Tuning a minibinder against a bacterial YqgF/RNase H-like protein

The surface this binder covered centred on a beta strand of a bacterial YqgF/RNase H-like domain-containing protein. Loops and helices flanked the strand, making a patch of mixed hydrophobic and charged side chains.

Target sequence: MNTVPVVLAVDPGSDKIGWAVVGYDLRTYEQGIAFVSEFHRVVRRIIAERRPEVMVMGAGTAGALVLRVLADLQIDLPVRIGDEVGSTAEARRRYFADHPPTGLWRLVPLGLQIPPRPVDDYAAVIIGERYIRTNGLAMAGT

Starting minibinder, 78 residues: QDIKNAEIFGIFKVSDNLYLVIYFDNGGHVRQFIPKSKLEELKGKKVYEKFDKDTLEGLPIPKKDKKIIIKFFKEYNQ

Predicted complex (target, then binder):
């Protein structure tokens, strides 16, 4: 069993929800994007397989939907509001760090490029990392 | 963590069955949702039944936490 505690970070979008399992070692163990209608399945699986201590959620309007999903499932997982300021811009940078441009796109400054897919999963990673950096020191040391 | 033993800075109603608690927990301030049923365990604490930005700004919590909470209520109420 993994001895490093993890959090389930969530970036609630209008149609899709970005999610990430981030450890107190600041490693990302899993990330993905789920349709809103399927998010309950992702939450159940992550709870069963990863045993996160907390869900850290961005402050966006789809946050109300996430809270309703958890209430409907009667999930006893604490939910906290995370810091998402500037997370979209950072998520785009993280995407391109993992997926460097190729071909002629290497000639274009990254600031002028748009990722070819949603990056809500990377936004969730950033939310999780920020939470751990702010609130995780007591967990890691003790 | 046990919220009723923590230093609580404010409790704000989010909806009929949901409240947001701001408290200090070992190393940092936390912004955590609780159901109304758990609010009963916090009797004697001040509860704000309507979000008021000026009330929040007066709380002795960091400006970063105030900004996060304001954004949440702005987005939630739209």
């Amino acid at each position: 069993m993994n001895t490093v505690p993890v959090v389930l970070a969530v970036d609630p979008g209008s149609d899709k929800i970005g999610w990430a399992v981030v450890g107190y070692d600041l490693r990302t163990y899993e990330q993905g994007i789920a349709f809103v209608s399927e998010f309950h399945r992702v939450v159940r699986r992550i709870i069963a397989e990863r045993r996160p201590e907390v869900m850290v959620m961005g402050a966006g309007t789809a946050g109300a939907l996430v809270l309703r999903v958890l209430a409907d499932l009667q999930i006893d997982l604490p939910v906290r509001i995370g810091d998402e300021v500037g997370s979209t811009a950072e998520a785009r940078r993280r995407y391109f760090a993992d997926h460097p441009p190729t071909g002629l796109w290497r000639l274009v400054p990254l600031g002028l490029q748009i990722p070819p897919r949603p990056v809500d999963d990377y936004a969730a990673v950033i939310i999780g990392e920020r939470y751990i950096r702010t609130n995780g020191l007591a967990m890691a040391g003790t | 963590q046990d919220i009723k033993n923590a230093e609580i800075f404010g409790i704000f109603k989010v909806s009929d069955n949901l409240y947001l608690v701001i408290y200090f927990d070992n190393g940092g301030h936390v912004r955590q949702f609780i159901p109304k049923s758990k609010l009963e365990e916090l009797k004697g604490k001040k509860v704000y039944e309507k979000f008021d930005k000026d009330t929040l700004e007066g709380l002795p919590i960091p400006k970063k936490d105030k900004k996060i909470i304001i954004k949440f209520f702005k987005e939630y109420n739209q």

The binder's third strand paired with the target's strand at Val79 and Ile81, while its second strand and third helix supplied surrounding contacts. In each round, a script made one or more swaps in the template, meaning the best design so far. All structures and binding changes here were computed predictions, not experimental observations.

Round 1 tried Arg31→Gly, which was predicted to be highly unfavorable for binding. On the binder's third strand, Arg31 had rested against target Ile81 and hydrogen-bonded to its backbone. With glycine, no reliable bound arrangement emerged. Glycine can still make backbone bonds, so the missing side chain and added flexibility were the likelier causes.

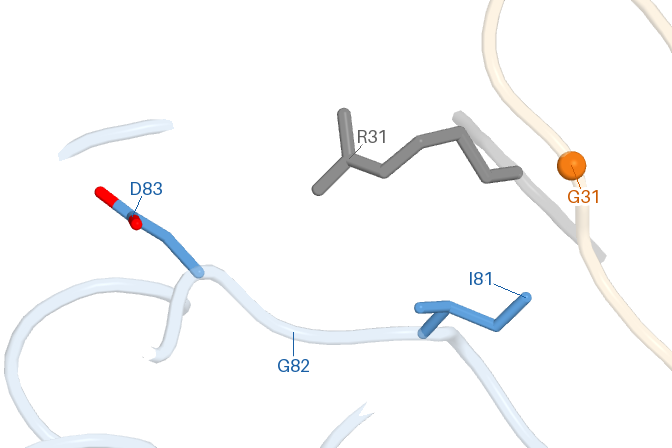
Arg31→Gly, with the old side chain in gray, the new residue in orange, and target Ile81, Gly82 and Asp83 in blue. Each close-up shows one of several predicted models, with close polar atoms joined by dashes; the description keeps to bonds found in a majority of the models.

For round 2's Lys64→Thr variant, the modelled interface bound better, and it became the template. Lys64, on the binder's third helix, had formed a salt bridge with target Asp83, whereas threonine made no lasting contact. The contacts did not explain the gain, but that bridge was evidently dispensable.

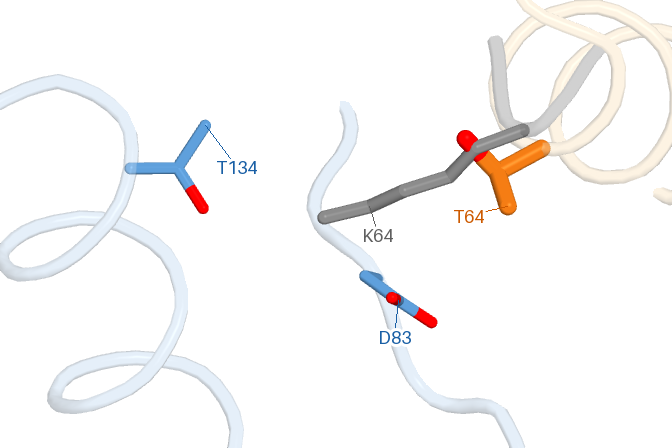
Lys64→Thr, shown with target Asp83 and Thr134.

Round 3 brought Gln32→Met + Lys71→Glu, and the predicted hold became far looser. The binder's Gln32 had hydrogen-bonded to target Arg80, and its Lys71 had formed a salt bridge with target Glu84. The variant could not be placed with confidence. Methionine is a poor hydrogen-bond partner and glutamate reverses the charge, so either could have contributed.

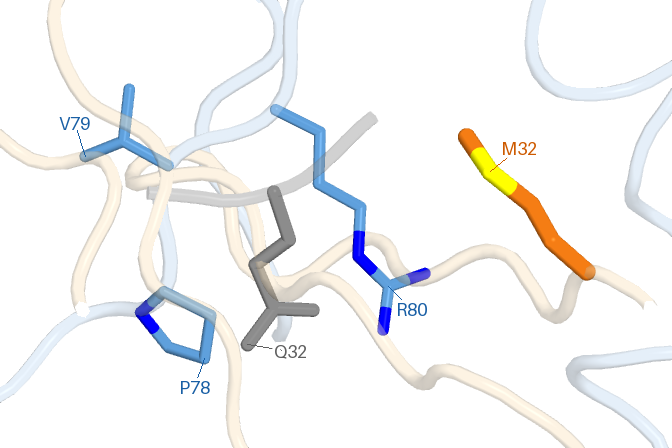
Gln32→Met, overlaid on the template's pose beside target Pro78, Val79 and Arg80.

The Leu20→Met + Val30→Tyr form in round 4 was predicted to grip much less tightly. These binder strand residues had leaned on target Ile81 and Arg80, respectively, and the variant had no dependable binding position. A longer chain and a bulky ring may have fitted poorly, though their effects were not separated.

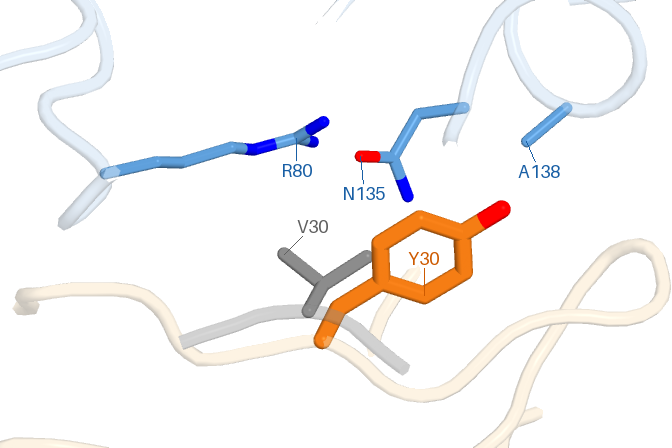
Val30→Tyr, overlaid on the template's pose beside target Arg80, Asn135 and Ala138.

In round 5, the computed effect of Lys71→Ile was a large reduction in binding against the template. From the binder's third helix, lysine had touched target Ala59 and paired with Glu84. Isoleucine is shorter, branched and uncharged, so the lost pairing may be part of why no convincing complex formed.

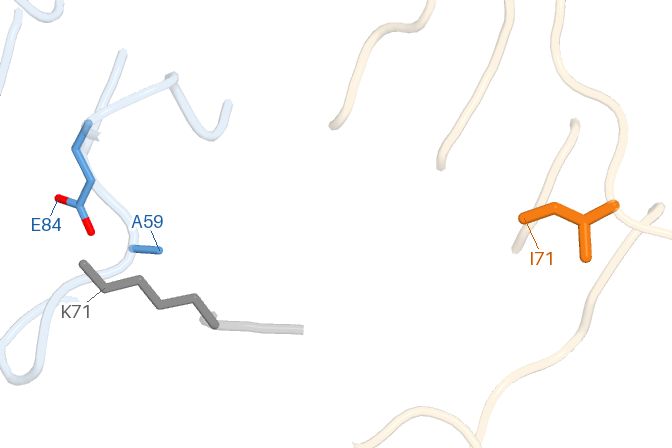
Lys71→Ile, overlaid on the template's pose beside target Ala59 and Glu84.

Round 6 tested Lys71→Glu alone, and the prediction was unfavorable. Glutamate lost the bridge to target Glu84 and only grazed Ala59, while binder Glu75 lost a hydrogen bond to target Thr61. This again suggested that the positive charge mattered, without explaining why isoleucine fared worse. The milder loss than in round 3 also implied that Gln32→Met had added harm there.

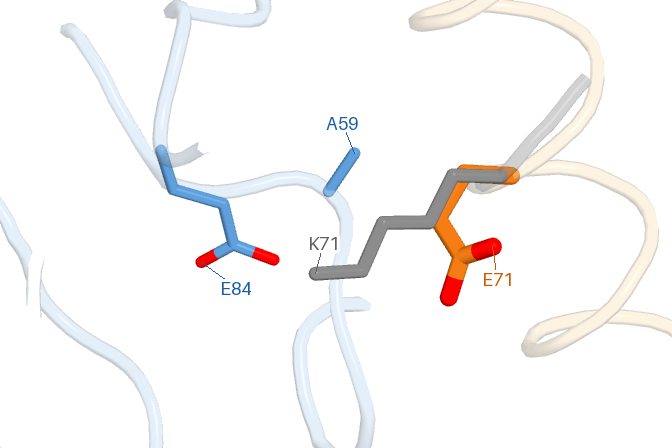
Lys71→Glu, shown with target Ala59 and Glu84.

For round 7's Ile68→Asp + Asn77→Leu variant, the modelled interface bound far worse. On the binder's third helix, Ile68 had sat against target Ile81 and Asp83, while Asn77 had no regular partner. No clear docking remained, plausibly because aspartate put a negative charge beside a hydrophobic residue and another acid, although it was not tested alone.

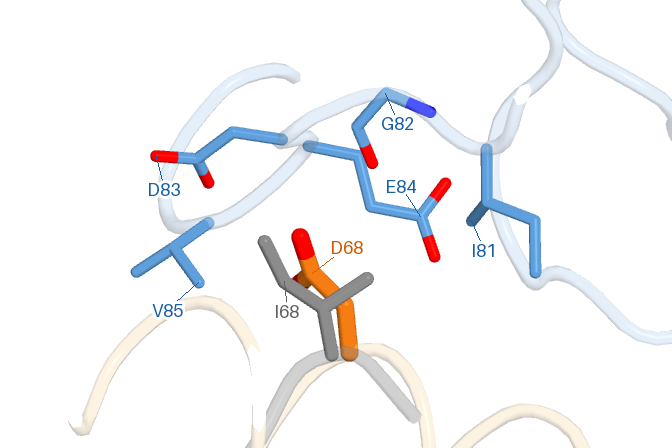
Ile68→Asp, overlaid on the template's pose beside target Ile81 through Val85.

The swap in round 8 was Leu20→Ala, and the expected hold was much looser. Leucine had reached from the binder's second strand to target Ile81, and without it the binder's placement was uncertain. Alanine's lone methyl group probably left a gap in the hydrophobic packing.

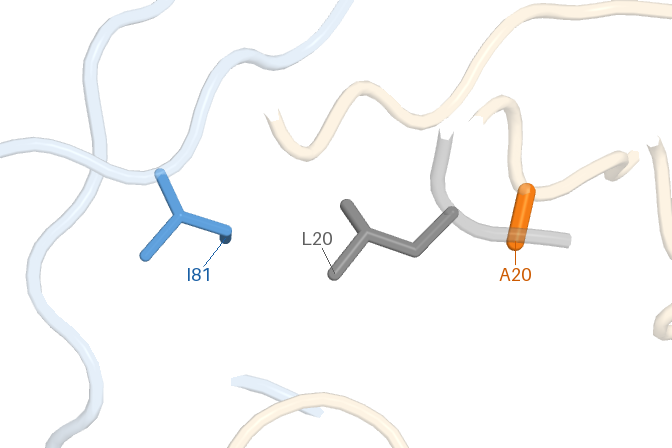
Leu20→Ala, shown with target Ile81.

Round 9's Val30→Gly + Ile68→Lys form gripped far less tightly in the prediction. The binder's Val30 had met target Arg80, and its Ile68 had met target Ile81 and Asp83. Lysine might in principle pair with that aspartate, but no credible complex appeared, perhaps because two hydrophobic supports went at once.

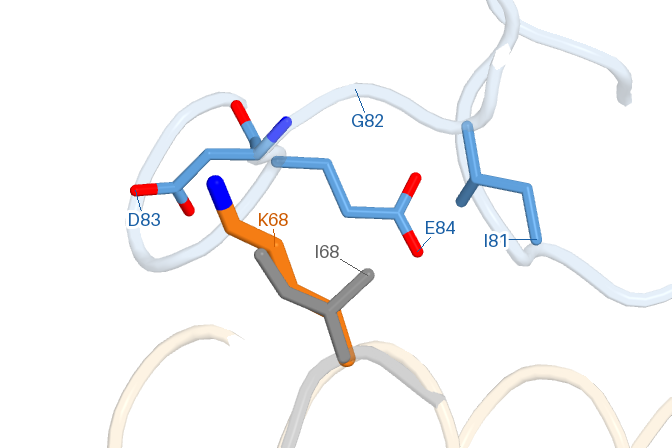
Ile68→Lys, overlaid on the template's pose beside target Ile81 through Glu84.

The modelled effect of Leu20→Ile + Lys71→Tyr in round 10 was a steep reduction in binding. The binder adopted a different pose, in which Ile20 lacked leucine's contact with target Ile81. Its Tyr71 merely brushed target Asp76, in place of lysine's contacts with Ala59 and Glu84. Both positions had already proved sensitive alone, so neither could take all the blame.

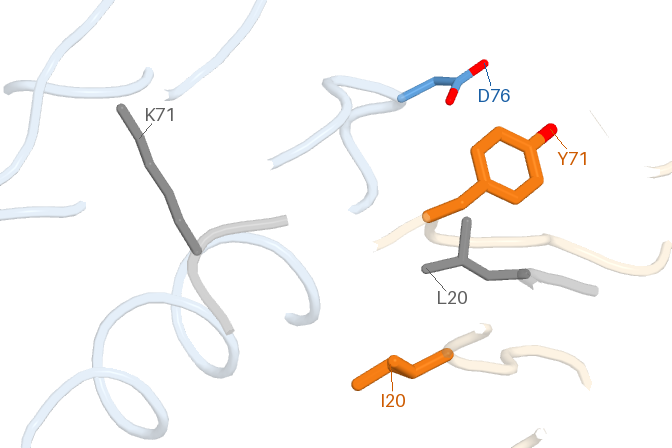
Leu20→Ile + Lys71→Tyr with target Asp76, the old binder overlaid on the new pose.

Round 11 tried Gln32→Asp + Glu75→Tyr, computed to be strongly unfavorable. The binder's Gln32 had hydrogen-bonded to target Arg80, while its Glu75 had touched target Gly60 and bonded to Thr61. The variant found no trustworthy fit. Aspartate may have been too short to engage the arginine well, or tyrosine too bulky for the loop.

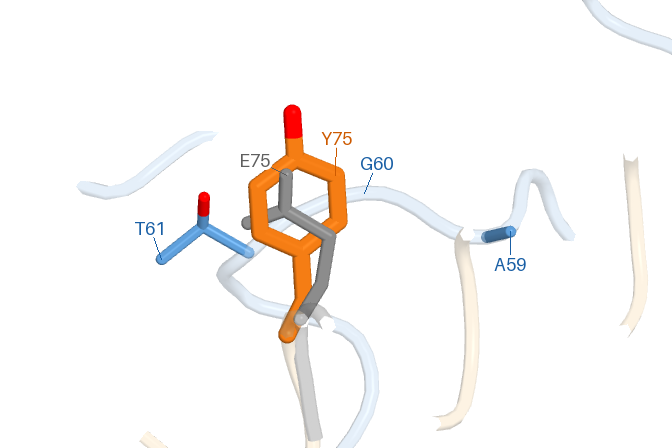
Glu75→Tyr, overlaid on the template's pose beside target Ala59, Gly60 and Thr61.

For round 12's Phe24→Leu + Asp25→Glu variant, the interface was predicted to bind better, and both swaps joined Thr64 in the template. Neither position on the binder's second strand had made a persistent target contact. Leu24 still made none, but Glu25 formed a salt bridge with target Arg80. Its extra methylene plausibly supplied the reach, though Leu24 may have helped indirectly.

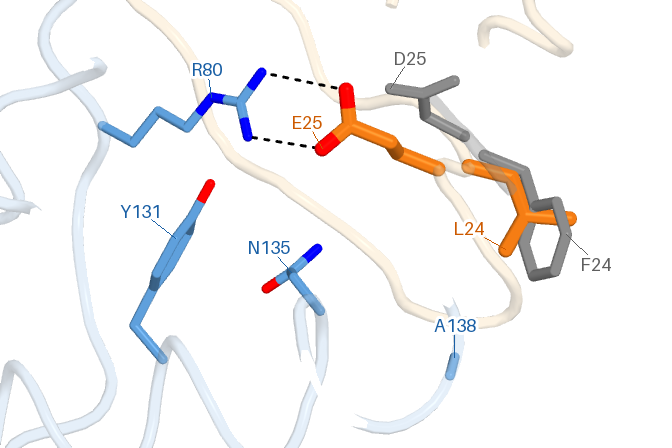
Phe24→Leu + Asp25→Glu, shown with target Arg80, Tyr131, Asn135 and Ala138.

Round 13 brought Arg31→Glu + Tyr76→Phe, and the computed hold was far looser. The binder shifted, and Glu31 only skimmed target Arg80 and Ile81, without arginine's hydrogen bonds. Its ring at position 76 moved from target Ala64 to Leu67 and Arg68. New contacts with target Ala71, Asp76 and Pro78 apparently could not compensate, as binder Leu20, Gln32 and Phe33 also lost interactions with target Ile81, Arg80 and Met57, respectively.

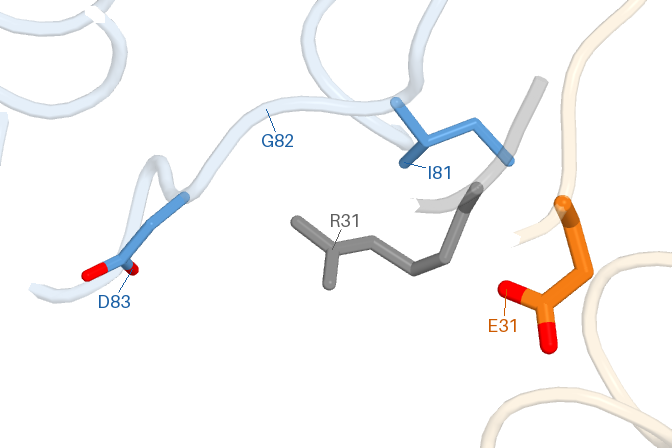
Arg31→Glu, shown with target Ile81, Gly82 and Asp83.

The Leu18→Met + Tyr23→His form in round 14 was expected to grip much less tightly. On the binder's second strand, Leu18 had nestled against target Leu67 and Tyr23 had hydrogen-bonded to target Arg80. No well-defined complex remained. Histidine may have lacked tyrosine's reach, or methionine may have packed less neatly.

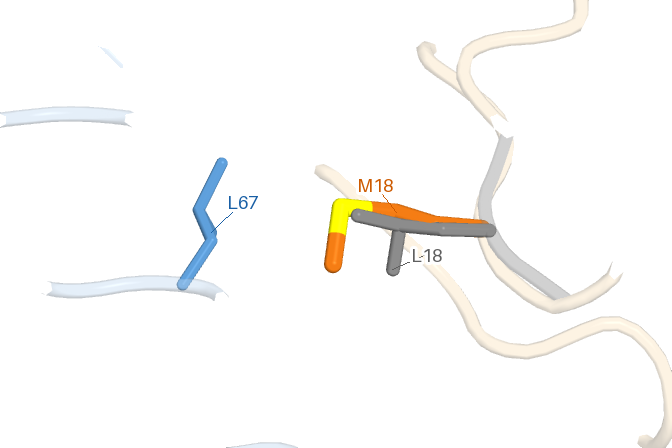
Leu18→Met, overlaid on the template's pose beside target Leu67.

In round 15, the predicted effect of Tyr23→Gly + Glu75→Asp was a large drop in binding. Glycine removed the binder side chain that had bonded to target Arg80, and aspartate shortened the one that had reached target Gly60 and Thr61. The binding position became unclear, perhaps through those losses or a floppier strand.

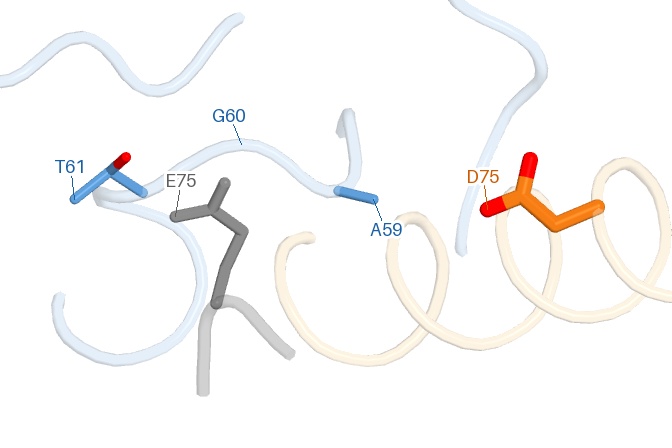
Glu75→Asp, overlaid on the template's pose beside target Ala59, Gly60 and Thr61.

Round 16 tried Gly28→Arg + Gln32→Glu, which was modelled as favorable, and both swaps entered the template. On the binder's third strand, Gly28 had scarcely reached target Thr134, whereas arginine lay against it and hydrogen-bonded to its backbone. Glu32 kept glutamine's length while turning a hydrogen bond with target Arg80 into a salt bridge. Either or both could have produced the gain.

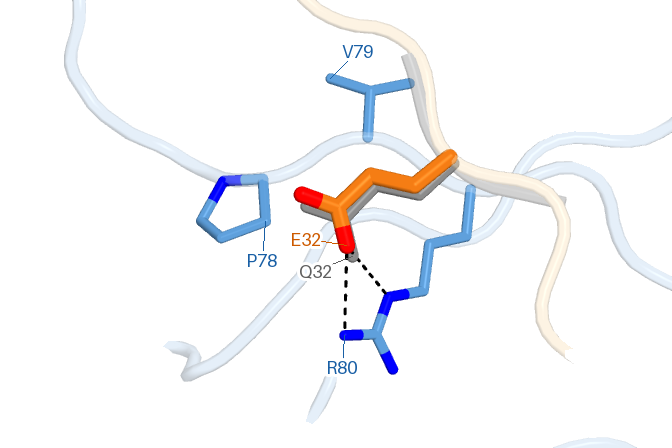
Gln32→Glu, shown with target Pro78, Val79 and Arg80.

For round 17's Phe33→Tyr + Glu75→Ala variant, the computed interface bound worse. The binder's Tyr33 still touched target Leu67 and Ile81 and kept its backbone bond to Val79, but no longer packed against that valine. Its Ala75 lost target Gly60 and only grazed Thr61 and Ala64. The binder slid toward target Ala71, Asp76 and Pro78, costing Leu20 its contact and Arg31 its backbone pairing with target Ile81. The added hydroxyl may have suited this hydrophobic patch poorly, or the shorter alanine may have freed the binder to move.

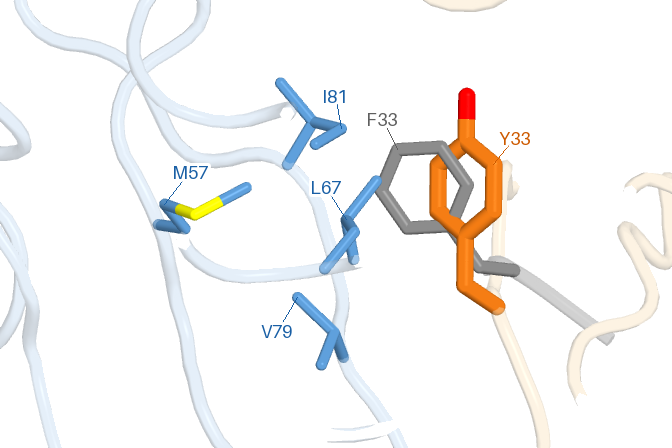
Phe33→Tyr, shown with target Met57, Leu67, Val79 and Ile81.

The best design overall came from round 16. It carried Phe24→Leu + Asp25→Glu + Gly28→Arg + Gln32→Glu + Lys64→Thr and was predicted to bind far better than the start.

Final sequence: QDIKNAEIFGIFKVSDNLYLVIYLENGRHVREFIPKSKLEELKGKKVYEKFDKDTLEGLPIPKTDKKIIIKFFKEYNQ

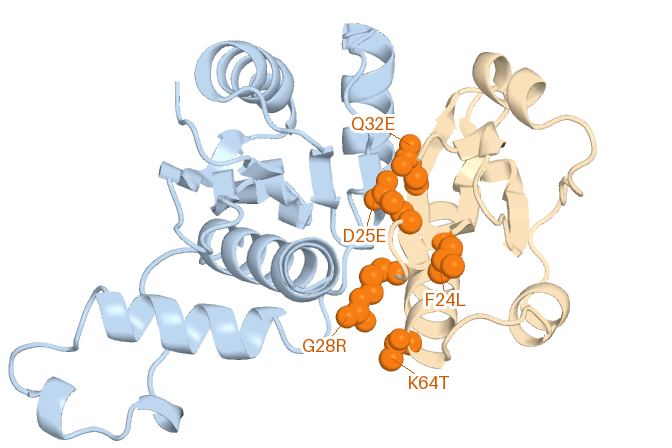
The final complex, with the target in pale blue, the binder in pale orange, and side chains that differ from the start as orange spheres.

The predictions favored a binder that paired its backbone with target Ile81 and Val79 through Arg31 and Phe33, and covered target Leu67 and Ile81 with the hydrophobic Leu18, Leu20, Phe33, Ile68 and Phe72. They favored surrounding target Arg80 with the binder's Tyr23, Val30 and glutamates at 25 and 32. At the edges, the preferred binder had Arg28 against target Thr134, a positive Lys71 facing target Glu84, Glu75 by target Gly60, and threonine rather than lysine at 64. Single swaps argued against glycine at binder position 31, shrinking Leu20, and removing or reversing Lys71's charge. Paired swaps warned, less conclusively, against a charge at 68, shorter side chains at 23 and 75, and a hydroxyl on the ring at 33.